Editing a nanobody against an RRM domain

The starting design is a nanobody that rests all three CDR loops and part of its framework against an RRM domain-containing protein from Protostomia, mostly on the target's loops.

Target: MVSSLEENILESTVIRARGLPWQCTDQDVAKFFRGLDIEKGGVALCLSSQGRRNGEALVRFSTVEHRELALRRHKHHIEQRYIEVYKASGRDFLNVAGGK

Starting nanobody: QVQLVESGGGLVQTGGSLRLSCAASGRTSSIIESGWFRQAPGKEREFVSSIGRGGGYTFYANSVKGRFTISRDNAKNTVYLQMNSLKAEDTAVYYCAAETKDSPRRSSEDLPEYWGQGTQVTVSS

Numbering is sequential along each chain. The target's W22 sits among binder residues E33, F37, S50, A97, E99 and P112, while its R81 forms salt bridges with E33 and E99. CDR2 lies across the target's P21, Q23, C24, E79 and Q80.

All structures and binding changes here are computed, not measured, and reflect how a model rates each variant's interface. Each step edits the best design so far, called the template.

The first step, R53L and F59L in CDR2 with R106S in CDR3, scores far below the template. R53 had leaned on the target's Q80, and F59 had covered its P21, Q23 and C24. Removing R106 should ease repulsion from the target's R18, but the variant has no reliable placement, so the individual effects are unknown.

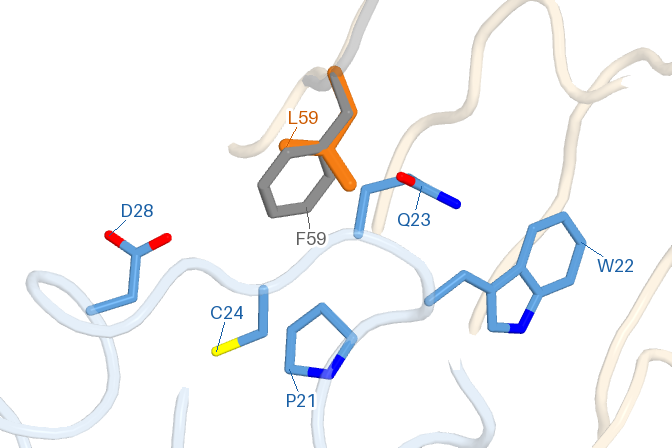
F59L is overlaid on the template's pose near target P21, Q23 and C24, with the old side chain gray, the new one orange and target residues blue. Throughout, dashed lines are the polar contacts of just the one model drawn; a bond that most other predictions lack is treated as absent in the text.

Pairing I32D in CDR1 with S50W in CDR2 is predicted to diminish binding sharply. In the template, I32 touches the target's R81 and S50 its W22. Aspartate gives up a nonpolar contact and tryptophan may crowd W22, though no dependable pose emerges to confirm either idea.

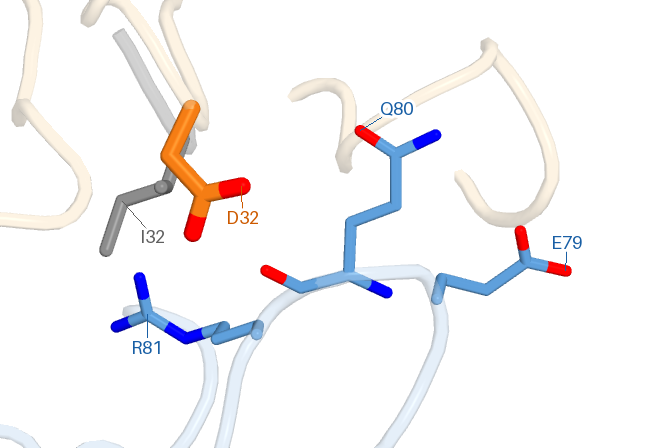
I32D is overlaid on the template's pose beside target E79, Q80 and R81.

With G35Y in CDR1 and L111S in CDR3, the design scores far below the template. G35 had only grazed the target's W22, and L111 its R52 and N54. The variant's position is uncertain, but a tyrosine ring may need more room than glycine leaves.

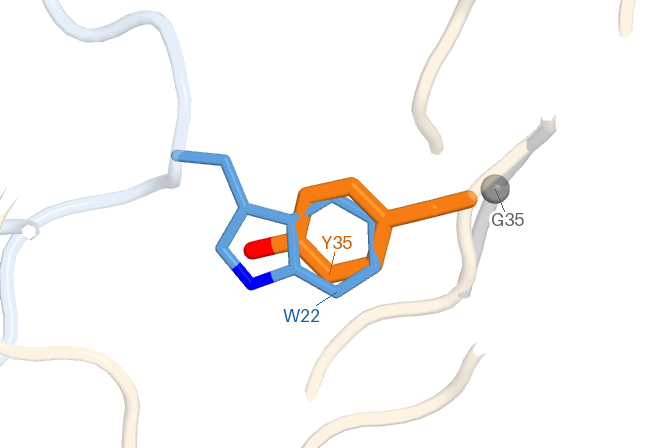
G35Y is overlaid on the template's pose next to target W22.

Next, I32P, G56P and F59W bring a large drop in predicted binding. The old residues met the target at R81, faintly at E79, and around P21, respectively. Proline restricts the backbone and removes its hydrogen-bond donor, so two could distort CDR1 and CDR2, although the new complex is too uncertain to inspect.

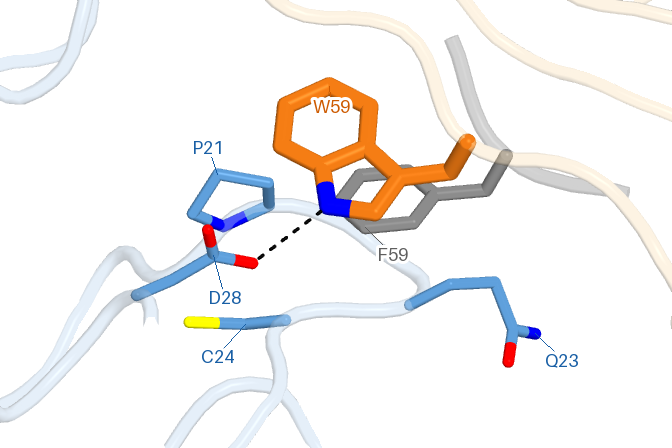
F59W is shown with target P21, Q23, C24 and D28.

The CDR2 edits G54Y, Y57W and F59W together score above the template. Y54 reaches the target's E79 and Q80, where glycine had no steady contact. W57 leaves the target's P21 and spreads over its D28, K31, I78 and E79. W59 keeps the target's P21 and Q23, loses C24 and hydrogen-bonds to D28, which phenylalanine, lacking a ring NH, cannot do.

The binder's backbone also gains hydrogen bonds to target E79 at positions 53, 54, 55 and 57. Broader rings and a better anchored loop plausibly share the credit. All three edits enter the template.

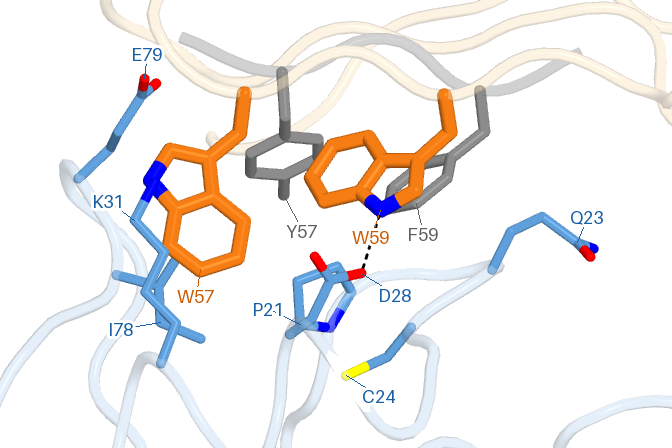
Y57W and F59W are shown among target P21, Q23, D28, K31, I78 and E79.

E33V in CDR1 and P112M in CDR3 are predicted to diminish binding greatly. E33 had hydrogen-bonded to the backbone of target W22 and paired with target R81, while P112 rested against W22. Valine can make neither polar interaction, which may be why the model cannot settle on a pose.

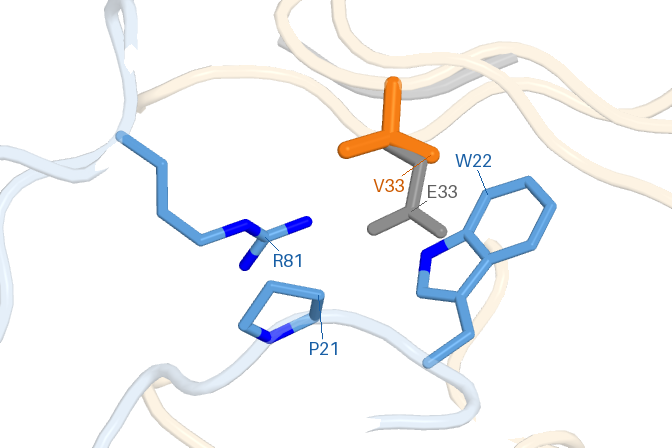
E33V is overlaid on the template's pose near target P21, W22 and R81.

A step combining G52L and Y54G in CDR2 is predicted to boost binding. G52 had scarcely reached the target's E79, whereas leucine lies against both its P21 and E79, probably filling spare room. Back as glycine, position 54 loses its packing but retains the backbone hydrogen bond to E79, suggesting that the tyrosine ring is dispensable. Although W57 loses its own backbone bond, both edits are carried forward.

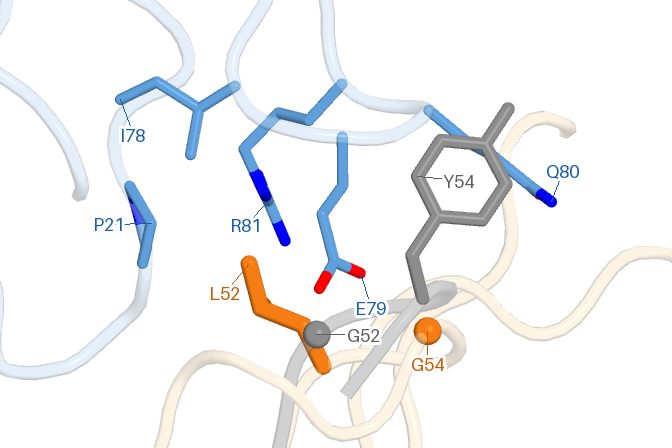
Y54G and G52L are shown with target P21, E79 and Q80.

L52N with W59F falls far below the new template. Asparagine puts a polar amide where leucine covered the target's P21, and phenylalanine cannot donate tryptophan's hydrogen bond to the target's D28. Either loss could matter, and there is no trustworthy structure to tell them apart.

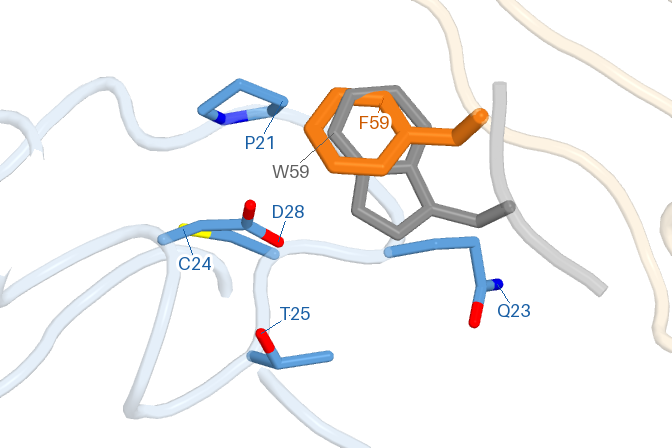
W59F is shown near target P21, Q23 and D28.

G35Y, this time with S107K in CDR3, scores below the template. Y35 now presses against the target's W22, but the binder's E33 loses its packing with target P21 and W22 and its hydrogen bond to the W22 backbone. The ring seems to gain contact at a neighbor's expense. K107, like the serine, only skims the target's N54.

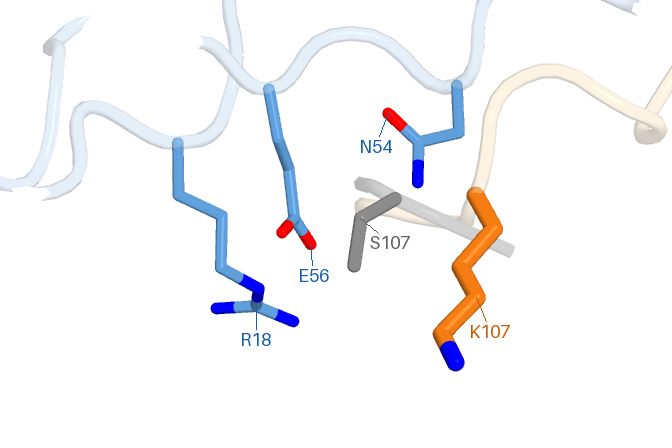
S107K is shown with target R18, N54 and E56.

Predicted binding diminishes with L52V and S107Y. The shorter valine still meets the target's E79 but no longer its P21, and the binder's G54 loses its backbone bond to E79. Y107 merely trades faint contacts for another, with target R18. This suggests that leucine's reach matters.

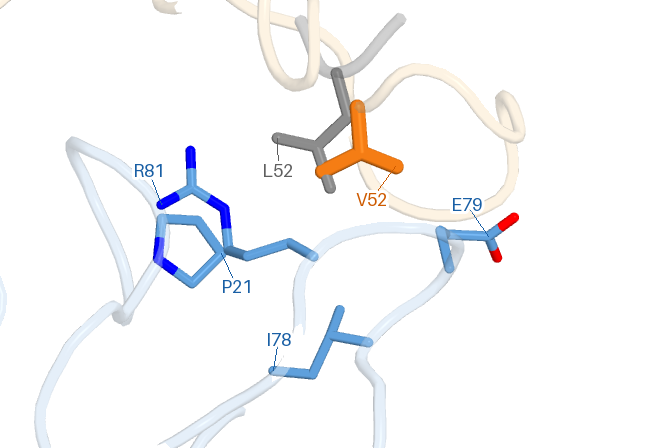
L52V is shown beside target P21, I78 and E79.

G35A plus R106V scores far below the template. By now R106 lies against the target's Y82 and hydrogen-bonds to its backbone, which a valine side chain cannot do. Alanine also adds a methyl group near the target's W22. With the variant's placement unresolved, either could be responsible.

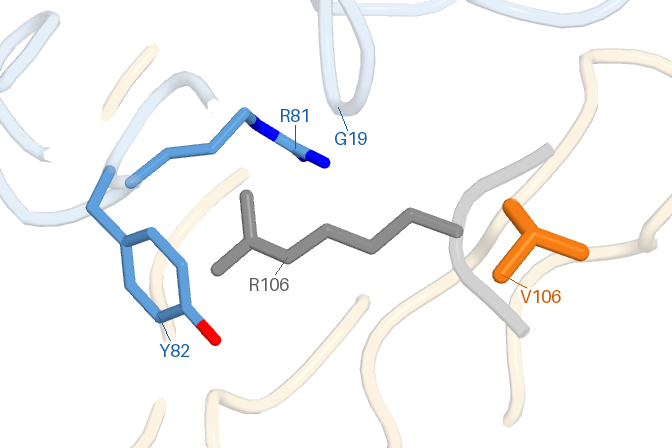
R106V is shown with target G19, R81 and Y82.

Introducing E33I and R53Q is predicted to diminish binding steeply. In this template R53 only brushes the target's E79 and Q80, whereas E33 hydrogen-bonds to its W22 and pairs with its R81. Losing the carboxylate is the likelier cause, though the model offers no firm pose.

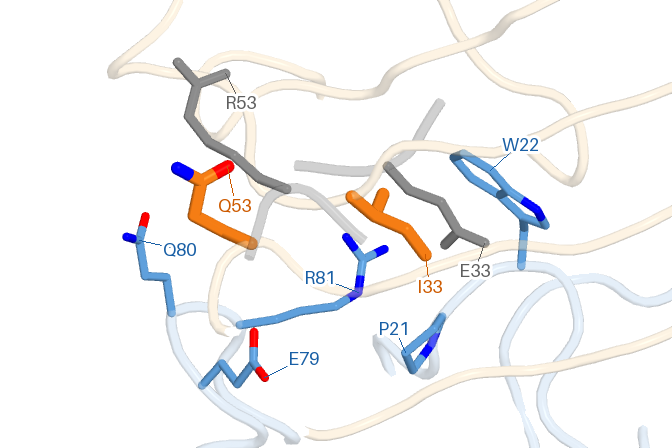
E33I and R53Q are shown with target W22, E79, Q80 and R81.

The variant carrying S34E in CDR1 and S50D in CDR2 scores below the template. Position 34 still hardly touches the target's W22, and position 50 still rests on it, so the contacts do not explain the decline. Partly burying new charges may carry a cost.

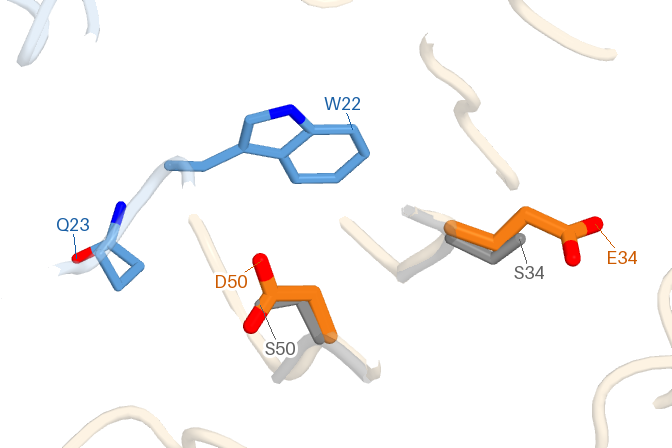
S50D and S34E are shown near target W22 and Q23.

E33D and G54D together land far below the template. D33 keeps the charge but is one carbon shorter, perhaps too short to span the target's W22 and R81. D54 puts an acid where glycine's backbone bonded to the target's acidic E79. Both explanations are tentative, since the variant cannot be placed reliably.

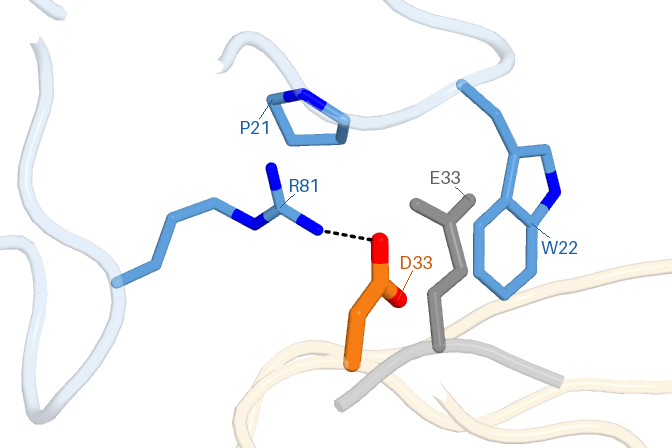
E33D is shown with target P21, W22 and R81.

G56T in CDR2 and E109N in CDR3 are predicted to boost binding. Threonine's hydroxyl hydrogen-bonds to the target's E79, replacing a bond from glycine's backbone. N109 gives up glutamate's contacts with target S48 and S49, but the binder's neighboring D110 now touches S48 and hydrogen-bonds to it. The gain could come from either loop, and both edits join the template.

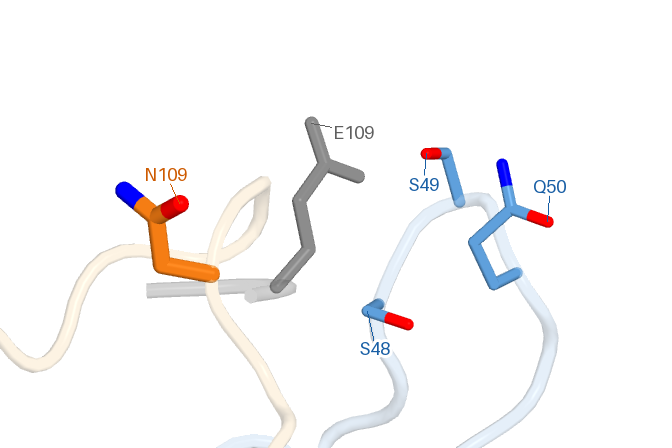
E109N is shown beside target S48, S49 and Q50.

Combining S34A, L52P and R53W gives a design that scores far below the template. P52 keeps the target's E79 but loses its P21. W53 makes no steady contact, where arginine had touched target Q80 and bonded to E79 through its backbone. The binder's G54 and W59 also lose hydrogen bonds, to target E79 and Q23, while A34 stays marginal. A reshaped CDR2 would account for this pattern.

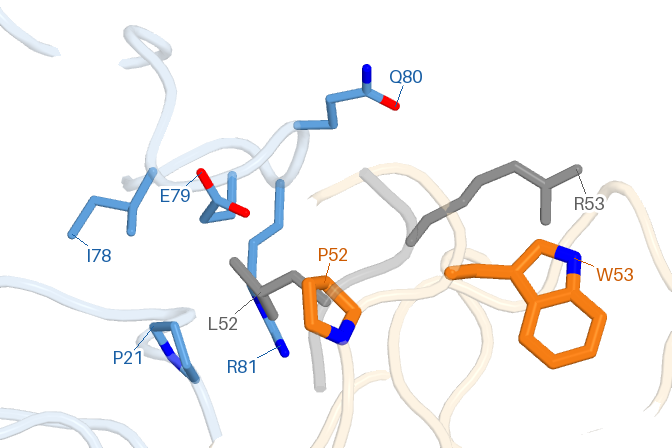
L52P and R53W are shown with target P21, E79 and Q80.

The best design carries G52L, G56T, Y57W, F59W and E109N. It scores far above the start, and its interface is predicted with moderate confidence.

Final nanobody: QVQLVESGGGLVQTGGSLRLSCAASGRTSSIIESGWFRQAPGKEREFVSSILRGGTWTWYANSVKGRFTISRDNAKNTVYLQMNSLKAEDTAVYYCAAETKDSPRRSSNDLPEYWGQGTQVTVSS

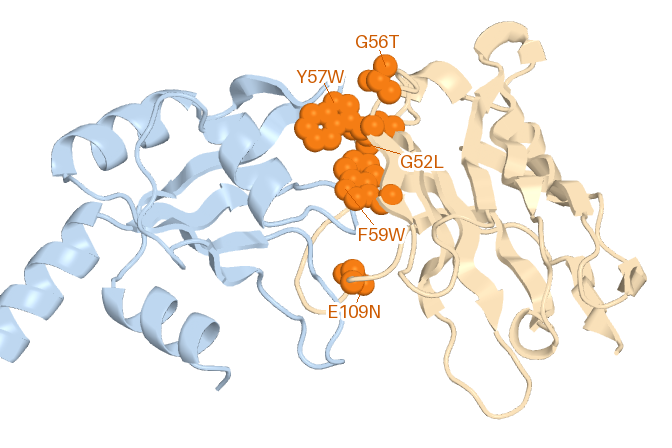
The final complex shows the target in pale blue and the binder in pale orange, with side chains that differ from the start as orange spheres.

The predictions favor a binder that surrounds the target's W22 without crowding it. Binder residues F37, S50, A97 and P112 line that site, glycine at 35 leaves room, and glutamates at 33 and 99 link W22 to the target's R81. In CDR2, they favor a leucine-sized nonpolar side chain at 52 to reach target P21, a broad tryptophan at 57 against target D28, K31 and I78, and another at 59 to hydrogen-bond to D28. The target's E79 is met by the backbone at 53 and 54 and a hydroxyl at 56. In CDR3, D110 hydrogen-bonds to target S48 and forms a salt bridge with target R52.

Because the edits come in groups, the lessons for single positions are inferences. The predictions argue against replacing the binder's E33, even with aspartate, enlarging G35, adding bulk or negative charge at 50, using shorter or polar residues at 52, and introducing proline into CDR1 or CDR2.